# Side-chain replacements in a minibinder designed against CopC

The target was the copper homeostasis periplasmic binding protein CopC from Rhodoblastus: MQEKLRRRTLVSVLSFCAMVESASAHAHLQSANPAPDSIVATAPQEVWIAFSEAVEPSMSAIEIVGVQGPVAATGKAYVDQAAPAALIVKLAQPLPAGAYETRWRCVGKDSHAMRGSYHFEVRP

The starting design was an 84-residue minibinder: MSELERLERELFRRLLEYIKNPSEETLERFFEAFEAYQEALGLPPEEAMREVLKEAPKYTDDPAGFNAILDALFDYVDYAEEQQ

Here is the predicted structure of the unmutated complex.
């Protein structure tokens, strides 16, 4: 019962954010891991977001915020040269169980900037 | 493409140039674009942002500090465009 209610709540928030972000015609979020509005069983040690085009990593970022505040990363977000549209941040420790917000910003190769956010949950 | 969109792109392009090659010249070129952006939106000059961005290159090896500085600029841009 509570899991179904939480999923409905997360979907509603995600739908609103997705509508706002889809108004942009440039670099935008295509997929992510953990995915928006998802529940993952394995504590992730990294977060990635795949955008619709290559991004400038020095101007782009991913921040994870949990109940106890921002989650520590090992360094700046970066792109893998094999996948320059996938922005990655490695976490200092595996995420404990709980609800999280991913806040992201990106600047595409055409210098167009955008940002957004989504939620996910870690439930081992 | 609108005039505002063109000015915003120039703003971020020059920010990238400043971050890649920090100098008084690249900083001033960035603020030239920032002031043009502010003027197009009818906004007053912002001296606090100048002081914050002067320090940005010192934080290129400090991800938390660097991201806070860039997020402040993104917050300003979001605020400025919401006033339209």

The site comprised the target's strand residues around R105, A113 and R115, a helical turn carrying S58 and M59, and loop residues including E56, K76 and D110. The binder's first helix placed R9 against target D110, and F12, L15 and L16 around target M59. Its fourth helix laid L70 and F74 on the site and paired D71, D75 and D78 with the target's arginines. Nothing was measured: all structures and effects on binding were computed.

## F74L

When F74L was applied to the binder, predicted binding fell steeply. The phenylalanine had rested on target R105, A113 and R115, whereas the variant could not be placed reliably. Leucine is also hydrophobic, but probably lacked the broad, flat face needed to cover this surface.

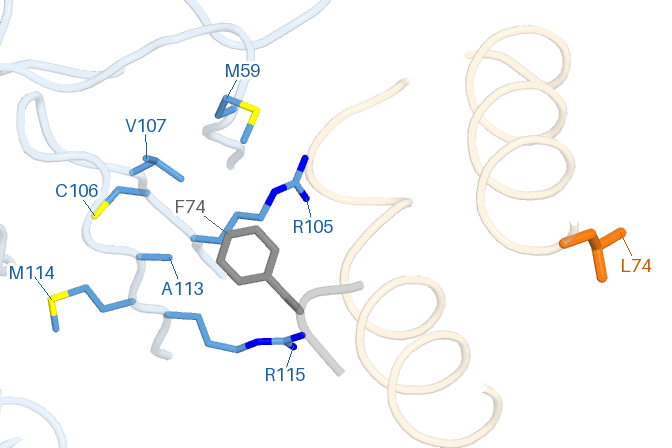
F74L laid onto the earlier pose near target R105, A113 and R115, with the old side chain gray, the new one orange and target residues blue. Only one of the repeated predictions is pictured each time, with dashes for its possible hydrogen bonds; a bond that most other predictions lack is treated as absent in the text.

## R9S, F12W and F74S

For the variant combining R9S, F12W and F74S, computed affinity dropped far below that of the starting design. Serines replaced the binder's salt bridge to target D110 and its ring at 74, while a larger ring replaced F12 beside target M59 and A113. No dependable pose emerged, and the loss could not be assigned to one replacement.

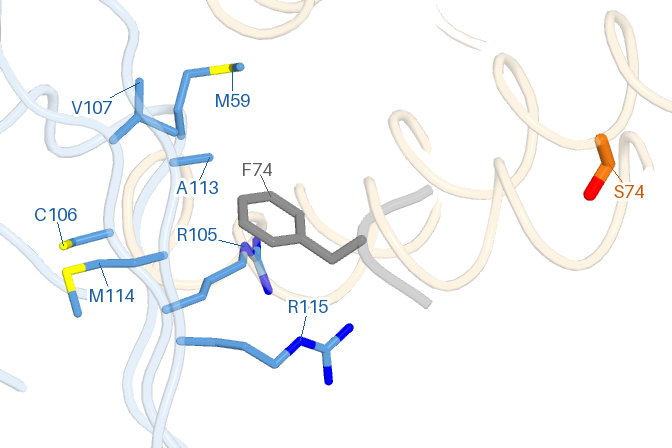
F74S laid onto the earlier pose near target R105, A113 and R115.

## D78E

Relative to the starting design, D78E was predicted to bind much better, and it was carried forward. Both acids formed a salt bridge with target R115, but glutamate's extra methylene may have allowed a more comfortable geometry. Elsewhere, binder F74 gained contact with target M114, while binder F12 lost contact with target M59.

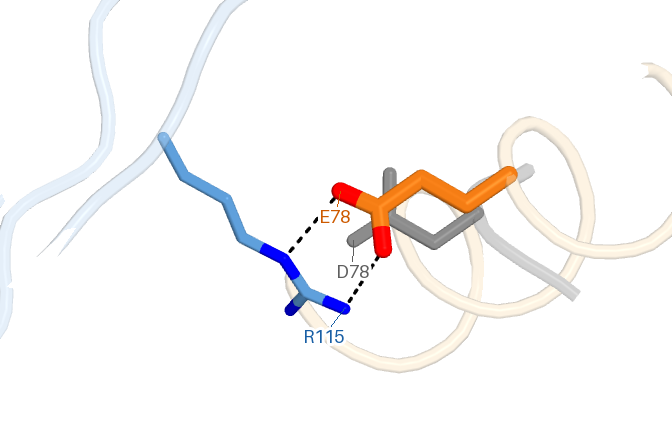
D78E beside target R115.

## K20L

K20L was expected to weaken the complex greatly compared with the best design so far. The lysine had only grazed target E56, yet the variant had no reliable pose. A positive charge near that acid may have helped, although so slight a contact did not explain so large a loss.

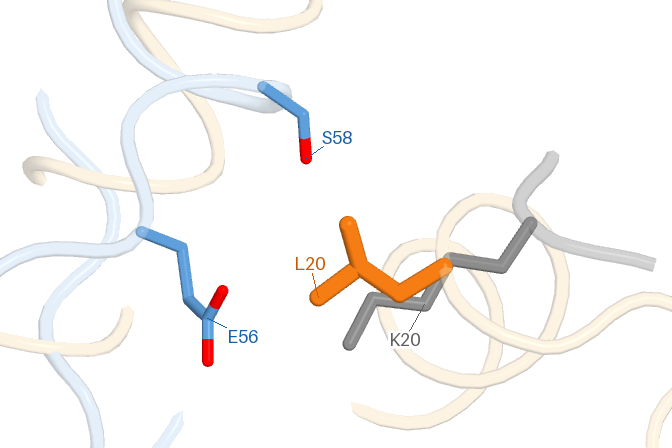
K20L laid onto the earlier pose near target E56 and S58.

## T60Q, L70D and F74Q

The variant carrying T60Q, L70D and F74Q was modelled as a far weaker binder than the best design so far. Binder T60 had merely brushed target K76, but L70 had covered target M59 and R105, and F74 the adjoining strands. Making both hydrophobic residues polar plausibly explained the lack of a settled pose, though their effects were not separated.

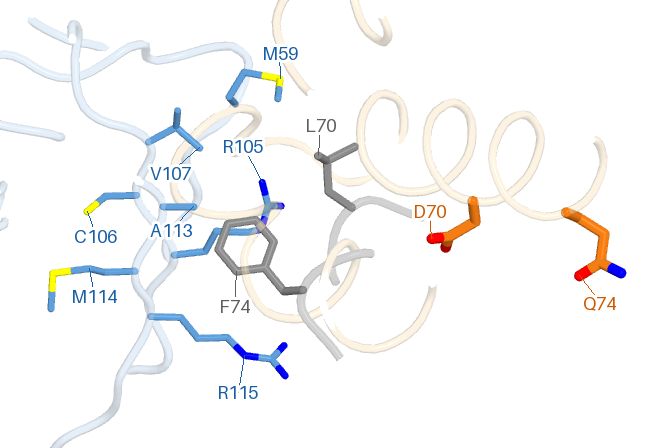
F74Q and L70D laid onto the earlier pose near target M59, R105 and A113.

## F74D

With F74D applied, predicted binding went down sharply. In the best design so far, the ring lay against target R105, V107, A113, M114 and R115, and without it the binder's position was uncertain. Despite the neighbouring arginines, an acid was no substitute, suggesting that this position needed nonpolar surface more than complementary charge.

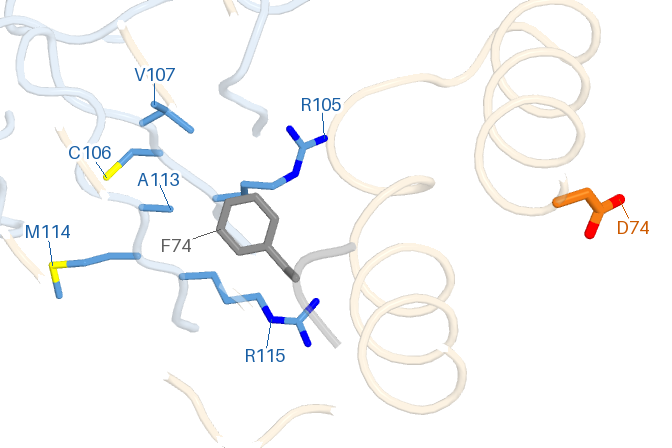
F74D laid onto the earlier pose near target R105, V107 and R115.

## L70I

For the L70I variant, computed affinity fell relative to the best design so far. Leucine had touched both target M59 and R105, whereas isoleucine kept only R105, and binder F74 lost target M114. Branching closer to the backbone apparently fitted less well in this background and pose.

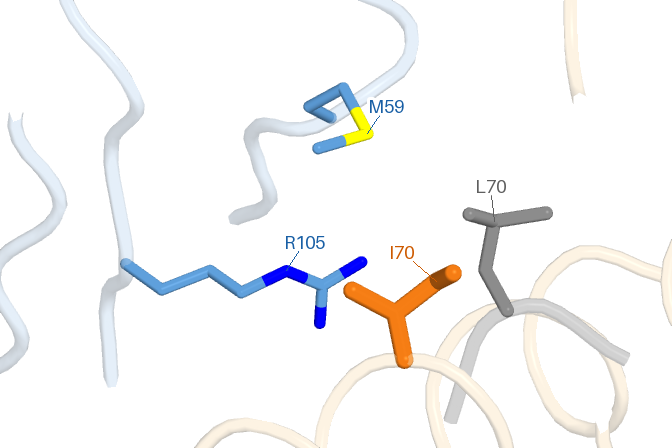
L70I beside target M59 and R105.

## R9F

Relative to the best design so far, R9F was predicted to bind much worse. The arginine had hydrogen-bonded to target H26, formed a salt bridge with D110 and rested on S111 and H112. Phenylalanine, which offers neither charge nor hydrogen-bond donors, made no lasting contact. The pose shifted, and binder F74 lost target M114.

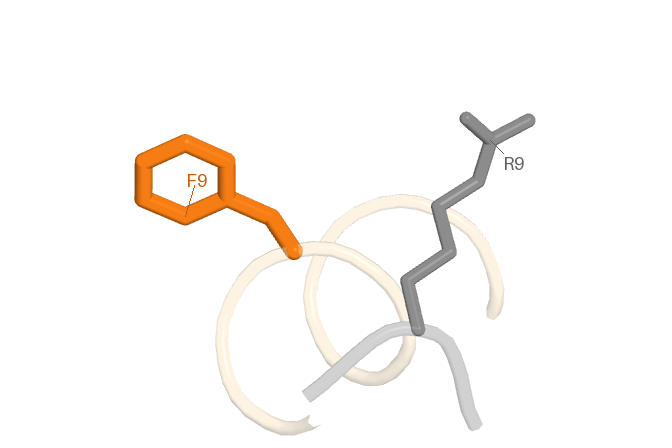
R9F with the old binder laid onto the new pose and no target residue close enough to be drawn.

## D71E

D71E was expected to weaken the complex severely. The aspartate had formed a salt bridge with target R105, but the binder now adopted a different pose, with the glutamate near the like charge of target E63. The lengthening that had helped at 78 did not transfer, perhaps because the shorter acid already had the appropriate reach.

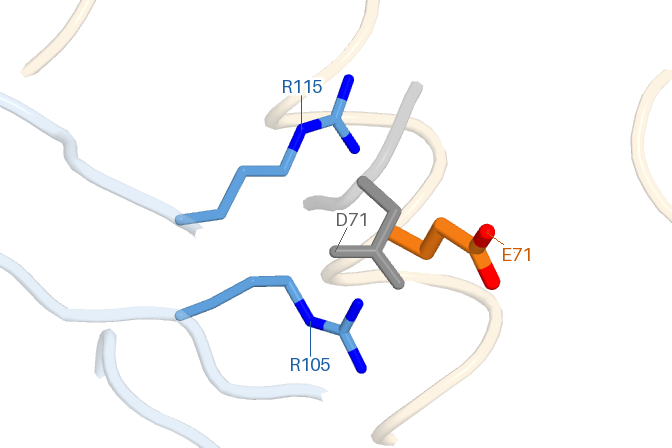
D71E with target R105 and R115.

## F74W

The F74W variant was a much weaker binder in the prediction than the best design so far. Tryptophan preserved aromatic character, yet gave no trustworthy pose. The space that phenylalanine occupied between target R105, V107, A113 and R115 therefore seemed to select for shape as well as hydrophobicity.

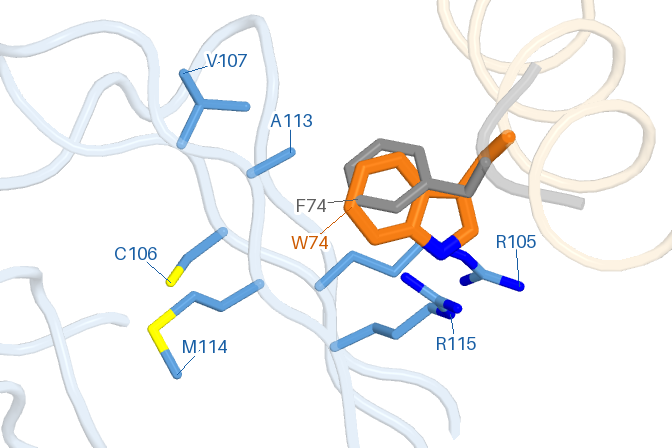
F74W among target R105, V107, A113 and R115.

## R9Q, F66A and E78K

When R9Q, F66A and E78K were applied together, predicted binding dropped heavily. The binder lost the charge that paired with target D110, a ring that skimmed target S58, and the acid facing target R115, where lysine would be expected to repel. No convincing pose remained, and any of these replacements could have contributed.

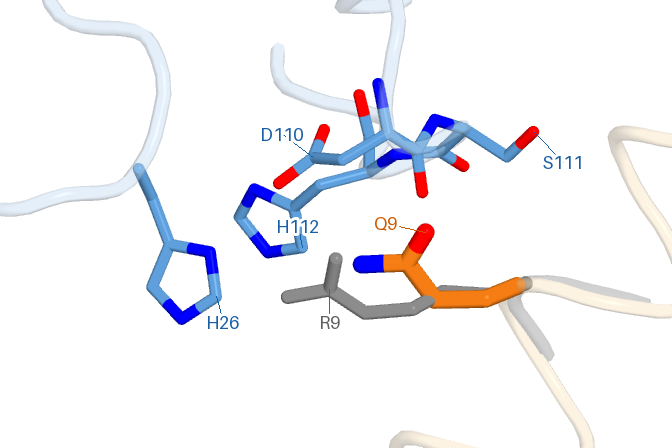
R9Q laid onto the earlier pose near target H26, D110, S111 and H112.

## L16E

For the L16E variant, computed affinity fell far below that of the best design so far. Like leucine, glutamate lay against target E56 and M59, but it brought a negative charge close to E56, making repulsion a likely cause. Binder F74 also lost contact with target M114.

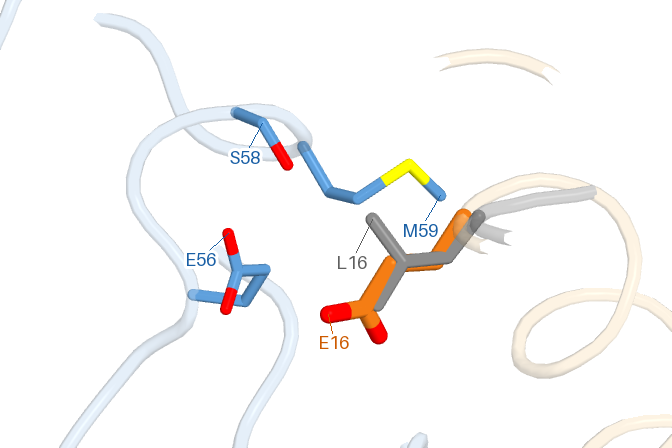
L16E beside target E56, S58 and M59.

## L16F

Relative to the best design so far, L16F was predicted to bind worse. The ring touched target E56 and M59, just as leucine had, so the contacts did not explain the decline. Extra hydrophobic bulk alone seemed to offer no advantage at this partly polar patch.

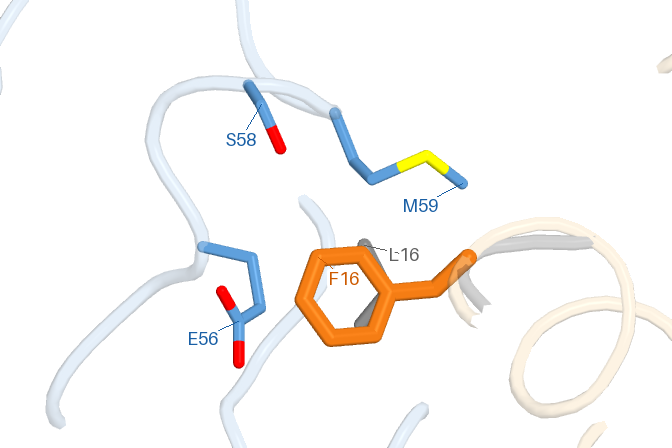
L16F near target E56, S58 and M59, with the old binder laid onto the new pose.

## L16Y

L16Y was expected to strengthen the complex, and it became part of the best design so far. Its partners were still target E56 and M59. Since tyrosine differs from phenylalanine only by a hydroxyl, an uncharged polar tip may have suited the acidic surroundings, although no new hydrogen bond was identified.

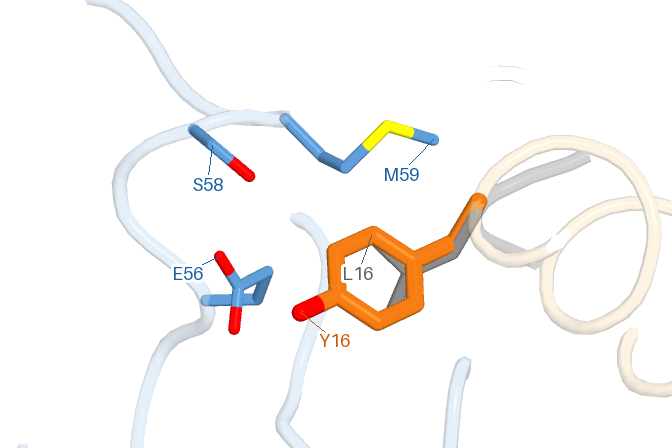
L16Y near target E56, S58 and M59, with the old binder laid onto the new pose.

## E46N, P63E and L70I

The variant with E46N, P63E and L70I was modelled as a stronger binder than the best design so far, and all three replacements were kept. Binder position 46 made no persistent target contact before or after. Binder E63 lay against target K76 as proline had, offering an opposite charge but no identified salt bridge.

The pose shifted, and binder I70 now reached both target M59 and R105. Because L70I alone had been unfavourable in an earlier background, its effect may have depended on context, and no single replacement could be credited.

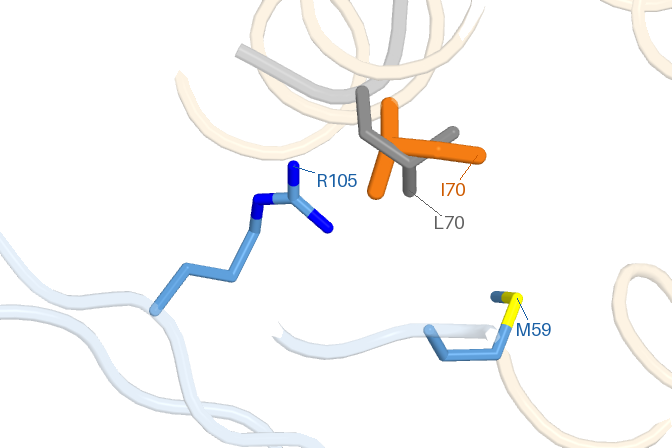
L70I beside target M59 and R105.

## F74Y

When F74Y was applied, predicted binding declined steeply. The phenylalanine had still been seated on target R105, V107 and A113 to R115, but adding a hydroxyl left no credible pose. As with tryptophan, the site appeared to have little room for a larger ring or a polar group.

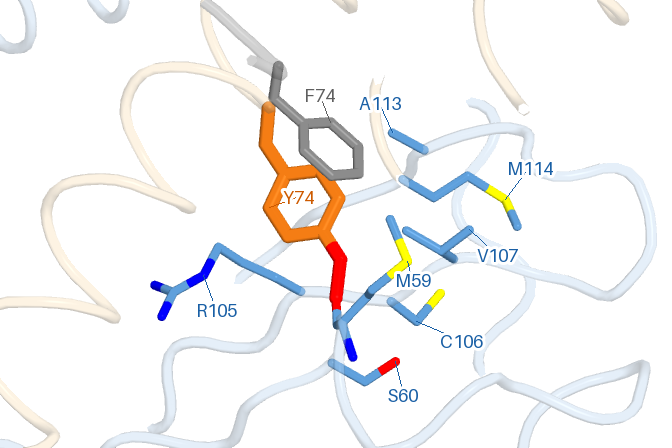
F74Y among target M59, S60, R105, V107 and A113.

## D75Y

For the D75Y variant, computed affinity was far lower than for the best design so far. The salt bridge to target R115 gave way to a glancing contact. The pose shifted, and binder D71 lost a bridge it had by then formed to the same arginine, suggesting that the acids worked as a group.

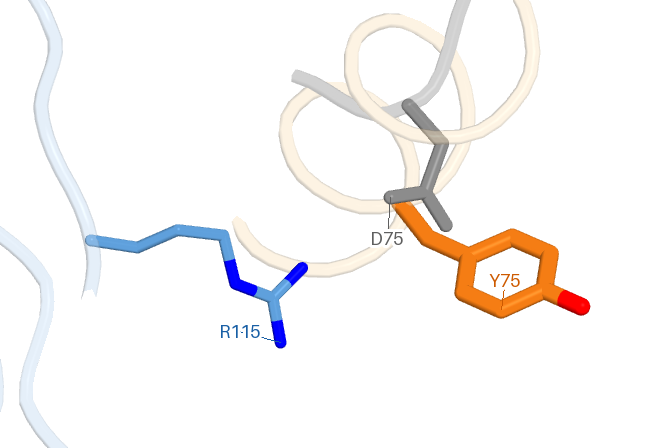
D75Y beside target R115.

## F12M

Relative to the best design so far, F12M was predicted to bind much worse. Phenylalanine had rested on target A113, and the methionine variant could not be positioned with confidence. A flexible chain probably covered this small residue less effectively than a rigid ring.

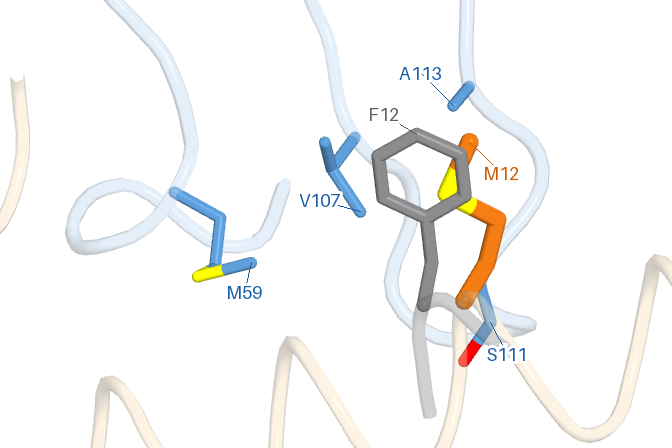
F12M laid onto the earlier pose near target M59, V107, S111 and A113.

## The final design

The best design overall carried L16Y, E46N, P63E, L70I and D78E. It was predicted to bind far better than the starting design, with a confidently modelled interface.

Its sequence was: MSELERLERELFRRLYEYIKNPSEETLERFFEAFEAYQEALGLPPNEAMREVLKEAPKYTDDEAGFNAIIDALFDYVEYAEEQQ

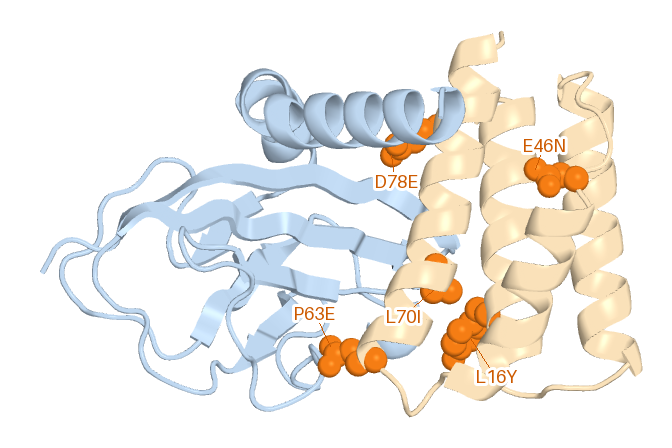
The final complex, with the target pale blue, the binder pale orange and the side chains that differ from the start as orange spheres.

## What CopC wants from a binder

The predictions favoured a hydrophobic centre flanked by complementary charges. At the centre, binder F74 covered the target's strands around V107 and A113, with binder F12 also on A113. Binder L15 and an aliphatic residue at 70 lay on target M59. At position 16, beside target E56 and M59, tyrosine was preferred to leucine, and leucine to phenylalanine or glutamate.

Around this centre, the predictions favoured acids facing target R105 and R115, with length mattering: aspartate at 71 and glutamate at 78, alongside aspartate at 75. Binder N67 added a hydrogen bond to target R105, and binder R9 supplied the positive partner for target D110.

The predictions argued against every substitute tried for F74, even the closely related tyrosine, and against exchanging F12 for methionine or K20 for leucine. They also disfavoured replacing the salt-bridging residues at 9 or 75 with aromatic rings, or placing an acid next to target E56.